The binder covers a stretch of β-strands and adjoining loops on a HutD family protein from Micrococcaceae. This surface offers nonpolar side chains, backbone groups available for hydrogen bonding, and several arginines and glutamates.

Target sequence: MLIIPFASLKPQPWRNAGGTTREIAAGGNADTPDWRLSIADLDQAGSFSAFPGLERTFMLIEGEVVELTVDGEVRRLERFRPLRFDGGSAVSCALPTGPCRALNIMVRKDAAGAGILVAELSKKQPLALAEGQFAVLLQGKAEASDGSGTQQLDVFDTVAGAASGPAQEHGVEIAGRGFAALISVFAQAHPED

The starting design is a 63-residue minibinder that meets this surface with its third strand and its helix.

Starting sequence: MIEITPLRNPKGEVAYIRIRVSLGPYILDITRPAGKDATPEVIERKAREAREELLEEAERVAR

Co-folded model of the target and the binder:
């Protein structure tokens, strides 16, 4: 069972000093990743870097409100609400309630896709994580298990999913109270339709 | 399922309305300022939009 502790992630300051980014995971292509999952701290209003060819999904995970201006259109984002947009867009942010923290998944449009949901955790109905999925604990108290053991999670820790089948008797599950982000990354080998 | 929760400031006044939509364990929250523009009609429309967003993301997660 793979757990990526938030405390083990290295913050990388932005060039404009507006925040920091911690990469959680990346994958697909060894030389140029097809996807990248990260947590960003937004400390000051400012511009985001543009990433042509990428699709970006952004979700506020700590703080109350962020205002993104995406190609001149203002979007007000609440906590736990993902916004998907073209990575090549001109993006700036305003922080009307002060510093915030966001979860971000970027994918190469011709190689991968991604989705993010927030799940309310339960002790009675564990959240299962399949291969290609990750869970980030957002709030509360939870444990991850895979049949060989159980590990308590700290807030913003990430758990990687795994295939459950003949080679692995038990899949990865998360149980507890609170909320987690469920991130799914999948190959996108076919054009639309 | 739709769940509407008033959010209060330290003085006890309703400052925001949280609209939570659910699909199984999955949720999507929309928080809006309370006030005269938060009519039942506006709240119902926003909840429908949120449910559509949740369904779209659930489809992507299932891919």
């Amino acid at each position: 069972m793979l757990i990526i502790p938030f405390a083990s992630l290295k913050p990388q300051p932005w060039r404009n000093a507006g925040g920091t980014t911690r990469e959680i995971a990346a994958g697909g292509n060894a030389d140029t990743p097809d996807w990248r999952l990260s947590i960003a701290d937004l400390d000051q209003a400012g511009s985001f870097s543009a990433f042509p060819g990428l699709e970006r999904t952004f979700m506020l995970i700590e703080g109350e409100v962020v205002e993104l201006t995406v190609d001149g259109e203002v979007r007000r984002l609440e906590r736990f609400r993902p916004l998907r947009f073209d990575g090549g867009s001109a993006v700036s942010c305003a922080l009307p309630t002060g510093p915030c923290r966001a979860l971000n998944i970027m994918v190469r449009k011709d190689a991968a896709g991604a989705g993010i949901l927030v799940a309310e955790l339960s002790k009675k109905q564990p959240l299962a994580l399949a291969e290609g999925q990750f869970a980030v604990l957002l709030q509360g108290k939870a444990e991850a298990s895979d049949g060989s053991g159980t590990q308590q999670l700290d807030v913003f820790d990430t758990v990687a999913g795994a295939a459950s089948g003949p080679a692995q008797e038990h899949g990865v599950e998360i149980a507890g109270r609170g909320f987690a982000a469920l991130i799914s990354v999948f190959a996108q080998a076919h054009p639309e339709d | 399922m739709i769940e509407i929760t008033p959010l209060r400031n330290p003085k006890g006044e309703v400052a925001y309305i949280r609209i939570r939509v659910s699909l199984g364990p999955y949720i999507l929250d929309i928080t809006r300022p309370a006030g005269k523009d938060a009519t039942p009609e506006v709240i119902e429309r926003k909840a429908r939009e949120a449910r559509e967003e949740l369904l779209e993301e659930a489809e992507r997660v299932a891919r």

All structures and binding effects here are computed, and would need experiments to confirm them. Each variant is compared with the baseline, the best design up to that point. Substitutions always refer to the binder.

## Variant 1: positions 57 and 63

The substitutions are E to V at position 57 and R to K at position 63; the predicted effect is strongly affinity-reducing. In the baseline helix, E57 forms a salt bridge with target R84 and a hydrogen bond to the backbone of target I116, while the binder's terminal R63 rests on target F186. Valine can make neither polar bond, but the variant has no reliable bound model in which to test that explanation.

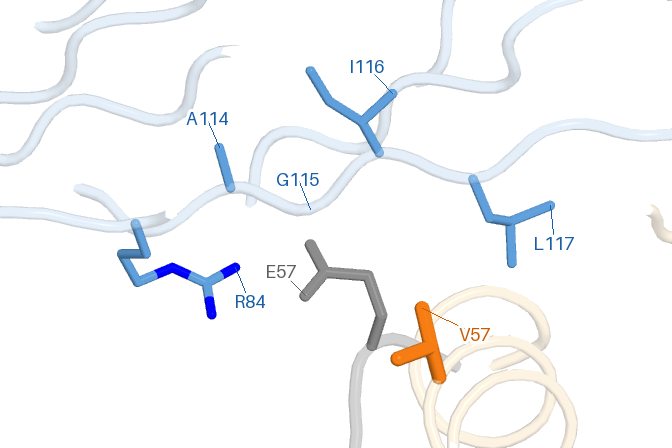
E to V at position 57 near target R84 and I116, with the old side chain gray, the new one orange and target residues blue. Here and below, any dashes link polar atoms that lie close in one sampled model; a bond that most other predictions lack is treated as absent in the text.

## Variant 2: positions 20 and 61

With R to V at position 20 and V to W at position 61, the modelled affinity appears far lower than the baseline's. Binder R20, on the second strand, only grazes target F179, whereas binder V61 nestles among target G115, I116, L117, L182 and S184. Tryptophan may be too large for that site, although the variant cannot be placed with confidence and either change could be responsible.

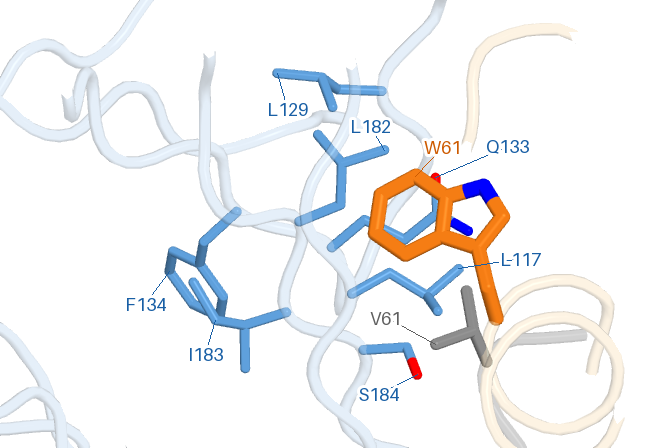
V to W at position 61, with target L117, L182 and S184.

## Variant 3: positions 53 and 57

With E to A at position 53 and E to Q at position 57, predicted binding comes out much weaker. These helix glutamates pair with target R81 and R84, respectively. Removing both charges plausibly loosens the helix from the arginines, and no convincing complex emerges.

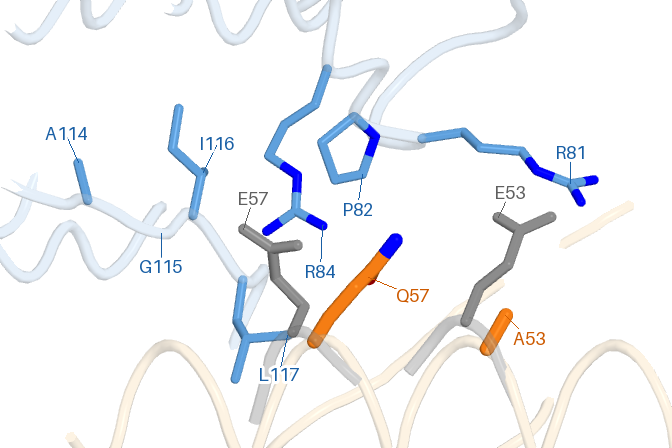
E to A at position 53 and E to Q at position 57, with target R81 and R84.

## Variant 4: positions 53 and 60

Relative to the baseline, E to W at position 53 with R to Q at position 60 greatly weakens the computed association. Neither new residue can keep the old salt bridge, from binder E53 to target R81 or from binder R60 to target E55. The variant's placement is uncertain, and the two effects cannot be separated.

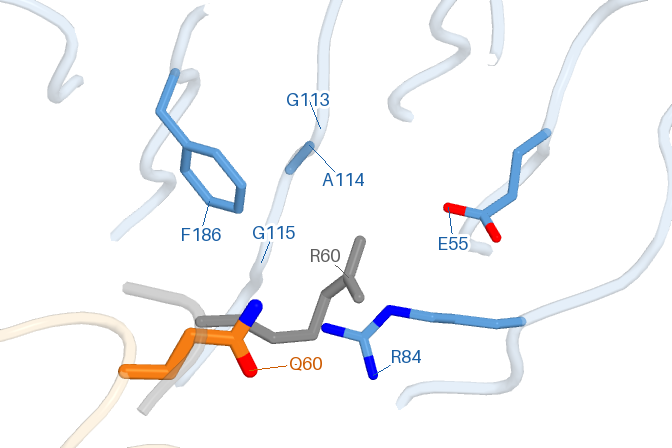
R to Q at position 60, with target E55, R84 and A114.

## Variant 5: position 27

Think of I to Y at position 27 as a downgrade to predicted binding. Binder I27, on the third strand, pairs its backbone with target V118 and lays its side chain against target V118 and F179. Tyrosine brings both a ring and a polar hydroxyl to this nonpolar patch. Without a dependable bound structure, this variant alone cannot show which matters.

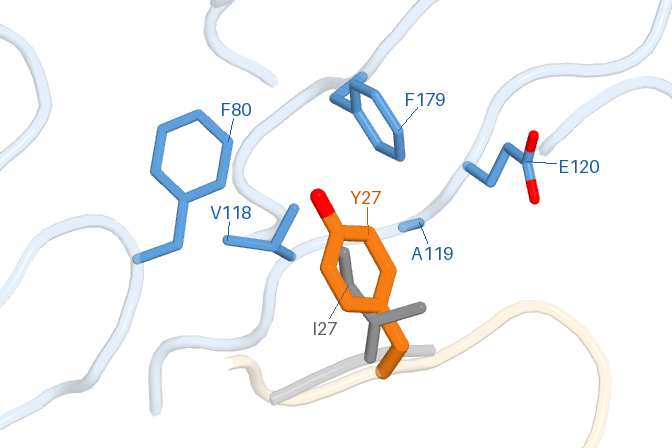
I to Y at position 27, with target F80, V118 and F179.

## Variant 6: positions 31 and 61

Introduced into the baseline, T to Y at position 31 and V to L at position 61 produce a large loss in predicted binding. Binder T31, on the third strand, lies against target E78, and binder V61 is closely surrounded by target strand residues. Both replacements are bulkier, so crowding is a possible cause, but no trustworthy model shows it.

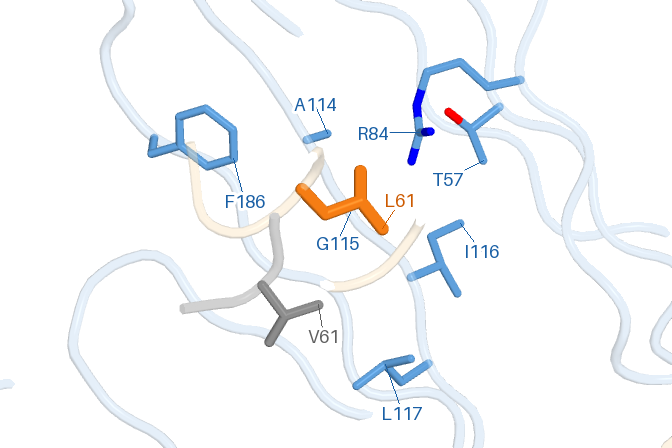
V to L at position 61, laid onto the baseline's pose, with target G115, I116 and L117.

## Variant 7: positions 57 and 60

The substitutions are E to N at position 57 and R to L at position 60; the predicted effect is affinity-enhancing. Binder N57 touches only target L117, giving up the salt bridge and hydrogen bond of the glutamate. Binder L60 loses the arginine's bonds to target E55 and A114, but packs against target R84 and G115 without placing a second positive charge beside R84. Relief of that repulsion may outweigh the lost bonds, though neither substitution is tested alone. Both pass into the new baseline.

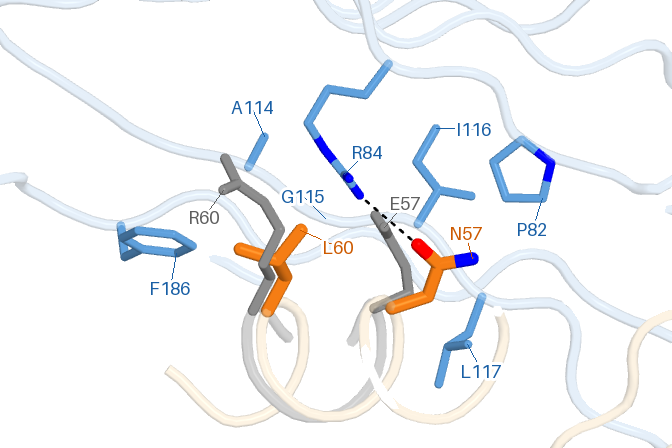
E to N at position 57 and R to L at position 60, with target R84, G115 and L117.

## Variant 8: positions 31 and 53

The variant carrying T to Y at position 31 and E to W at position 53 seems, by computation, to have far lower affinity. In the baseline, the backbone of binder T31 hydrogen-bonds to target E78, and binder E53 pairs with target R81. Tryptophan cannot supply that charge, which may help explain why no well-defined complex is found.

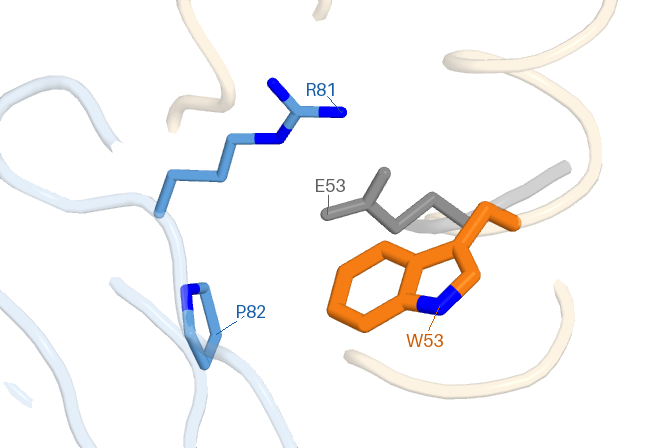
E to W at position 53, laid onto the baseline's pose, with target R81 and P82.

## Variant 9: positions 27 and 31

With I to Y at position 27 and T to K at position 31, modelled binding comes out far weaker. Both positions tie the third strand to the target through backbone hydrogen bonds, at target V118 and E78. Lysine might look like a good partner for E78, but no reliable structure supports that pairing. Tyrosine is already unfavorable alone, so the lysine's share is unknown.

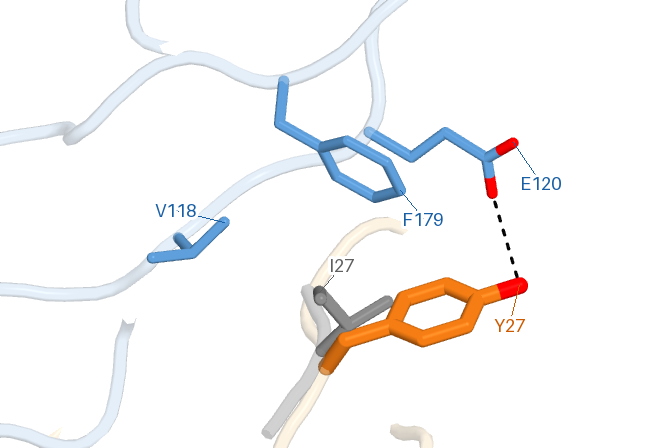
I to Y at position 27, with target V118, E120 and F179.

## Variant 10: position 27

Relative to the baseline, I to F at position 27 strengthens the predicted association. Phenylalanine keeps the isoleucine's backbone bond and packing, and also reaches target F80, A119 and E120. Elsewhere, binder Y26 gains contact with target L127, and binder A58 with target L117. The ring appears to cover the patch more fully, which suggests that tyrosine's difficulty lies in its hydroxyl, a group that is costly to bury without a partner. This variant becomes the baseline.

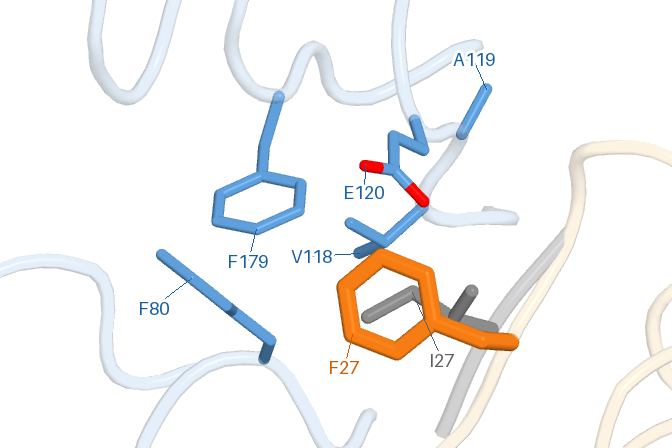
I to F at position 27, with target F80, V118, E120 and F179.

## Variant 11: positions 32 and 57

Think of R to F at position 32 with N to E at position 57 as an upgrade to computed binding. Position 32, on the third strand, makes no lasting target contact with either side chain. Binder E57 regains its bonds to target R84 and the I116 backbone and packs against target P82, I116 and L117, while binder L60 now reaches target A114. The contacts point to the glutamate, although an indirect contribution from binder F32 remains possible. Both substitutions are carried forward.

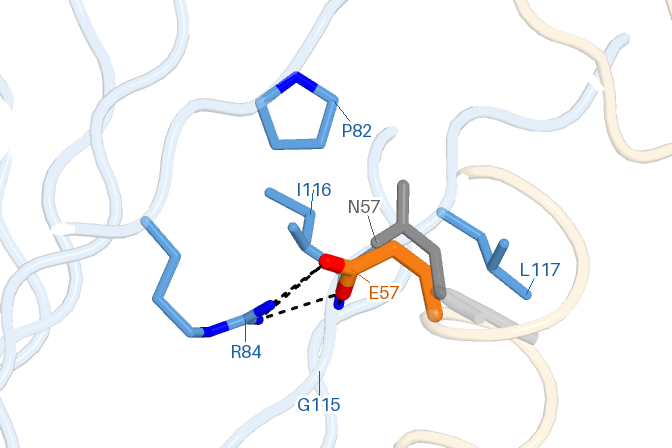
N to E at position 57, with target P82, R84, I116 and L117.

## Variant 12: position 20

Introduced into the baseline, R to H at position 20 produces a large loss in predicted binding. The arginine only brushes target E120, and histidine has no persistent contact. Binder Y26, A58 and L60 lose contact with target L127, L117 and A114, respectively, while binder L54 gains target L117. These modest shifts do not readily explain so large an effect.

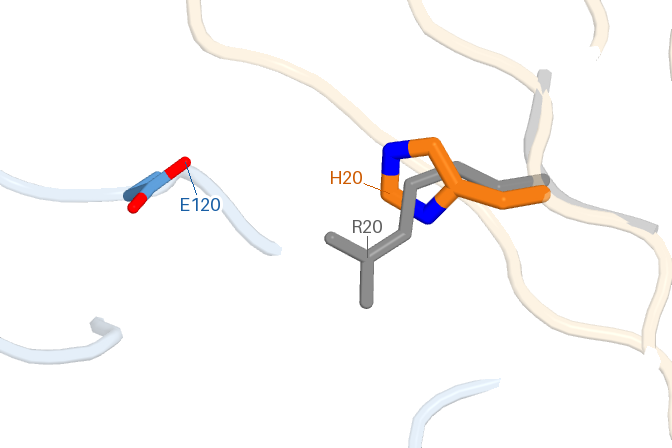
R to H at position 20, with target E120.

## Variant 13: positions 26 and 27

The substitutions are Y to V at position 26 and F to W at position 27; the predicted effect is strongly affinity-reducing. The shorter valine keeps target L117 and A119 but no longer reaches L127 or L182. Tryptophan retains the backbone bond yet, despite its size, loses target A119 and E120. Binder T31 also loses its backbone bond to target E78, suggesting a poorer fit along the strand.

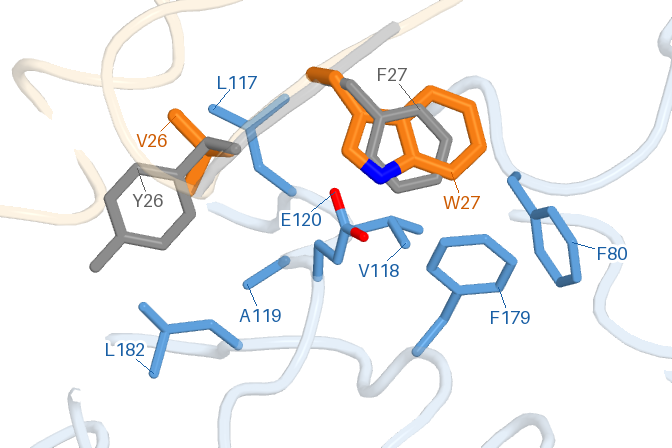
Y to V at position 26 and F to W at position 27, with target L117, V118, F179 and L182.

## Variant 14: positions 58 and 63

With A to F at position 58 and R to W at position 63, the modelled affinity appears far lower. On the helix, alanine sits against target L117, whereas phenylalanine scarcely meets it. Tryptophan adds target Q133 and S184 to the existing F186 contact, but binder V61 loses its packing with target S184, and binder Y26 with target L127. The added bulk may displace neighbors that already fit well.

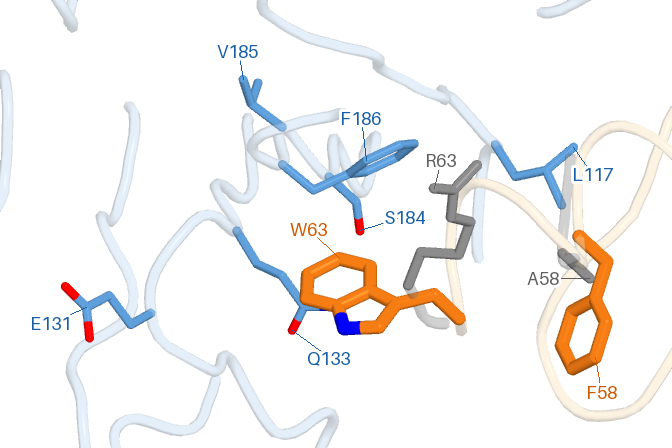
A to F at position 58 and R to W at position 63, with target L117, Q133, S184 and F186.

## Variant 15: positions 27 and 61

With F to Y at position 27 and V to N at position 61, predicted binding comes out much weaker. Tyrosine loses target F80, A119 and E120. Asparagine hydrogen-bonds with target S184 and, through its backbone, target Q133, but gives up packing against target I116 and L182. Both changes add polarity at largely nonpolar sites, and the new bonds apparently do not repay the lost packing.

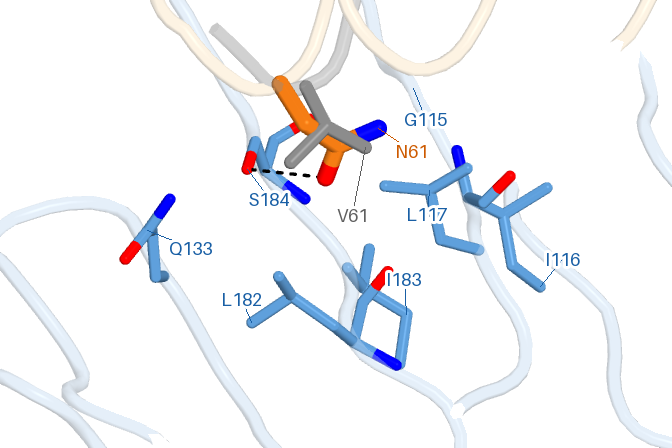
V to N at position 61, with target Q133, L182 and S184.

## Variant 16: positions 29 and 54

Relative to the baseline, D to H at position 29 with L to M at position 54 weakens the computed association. Both original residues are marginal to the interface. On the third strand, histidine pairs its backbone with target R79 and touches target F80; on the helix, methionine settles against target L117. Further contacts appear, including a salt bridge from binder R18 to target E64. However, binder Y26 loses target L127 and L182, and binder F27 loses target A119. The central aromatic packing may be worth more than the additions.

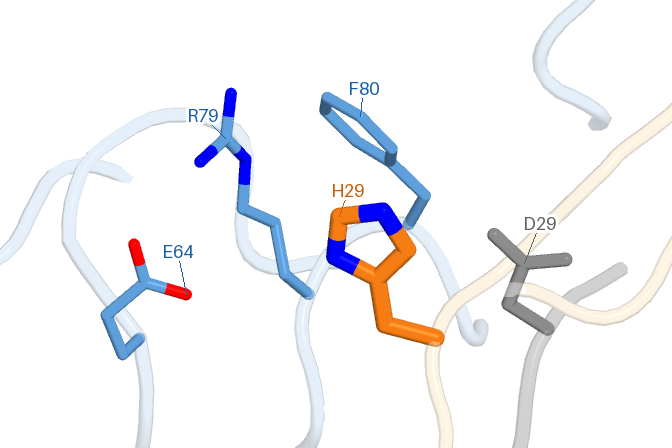
D to H at position 29, with target E64, R79 and F80.

## Variant 17: positions 28 and 54

Think of L to K at position 28 with L to Y at position 54 as a severe downgrade to predicted binding. Binder L28, on the third strand, lies along target R81, and binder L54 just reaches target L117. Lysine could repel the arginine and tyrosine could crowd the helix, but the complex is too uncertain to establish either.

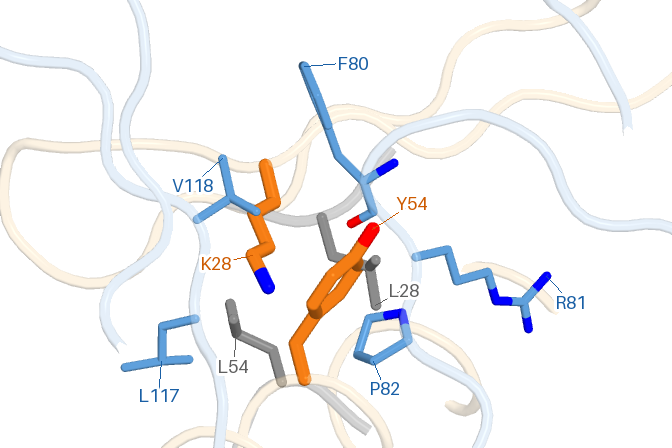
L to K at position 28 and L to Y at position 54, laid onto the baseline's pose, with target R81 and L117.

## What the target asks of a binder

The best design is variant 11, whose predicted binding is far better than that of the start. It differs by I to F at position 27, R to F at position 32 and R to L at position 60, and its interface is modelled with confidence.

Final sequence: MIEITPLRNPKGEVAYIRIRVSLGPYFLDITFPAGKDATPEVIERKAREAREELLEEAELVAR

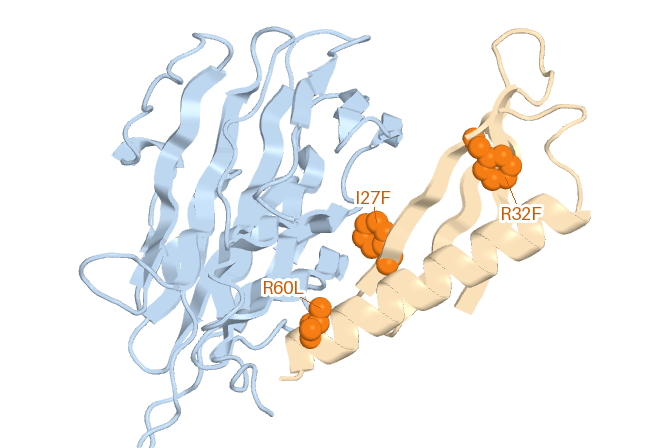
The final complex, with the target pale blue, the binder pale orange and the side chains that differ from the start as orange spheres.

The predictions favor a strand held by backbone hydrogen bonds, from binder P25, F27 and T31 to target E120, V118 and E78. Along it, binder Y26 covers target L117, A119, L127 and L182, and phenylalanine is the best residue tested at position 27, against target F80, V118 and F179. The binder's nonpolar L28 and I30 lie against target R81.

On the helix, they favor glutamates at positions 53 and 57 facing target R81 and R84, an uncharged leucine at 60, and small nonpolar residues, alanine and valine, at 58 and 61. They also favor keeping binder R20, for reasons the contacts leave unclear.

The clearest substitutions to avoid are tyrosine at position 27 and histidine at 20. Paired substitutions also argue, less directly, against removing the charge at 53, shrinking 26, placing a positive charge at 28, enlarging 31 or 58, and making 61 larger or polar.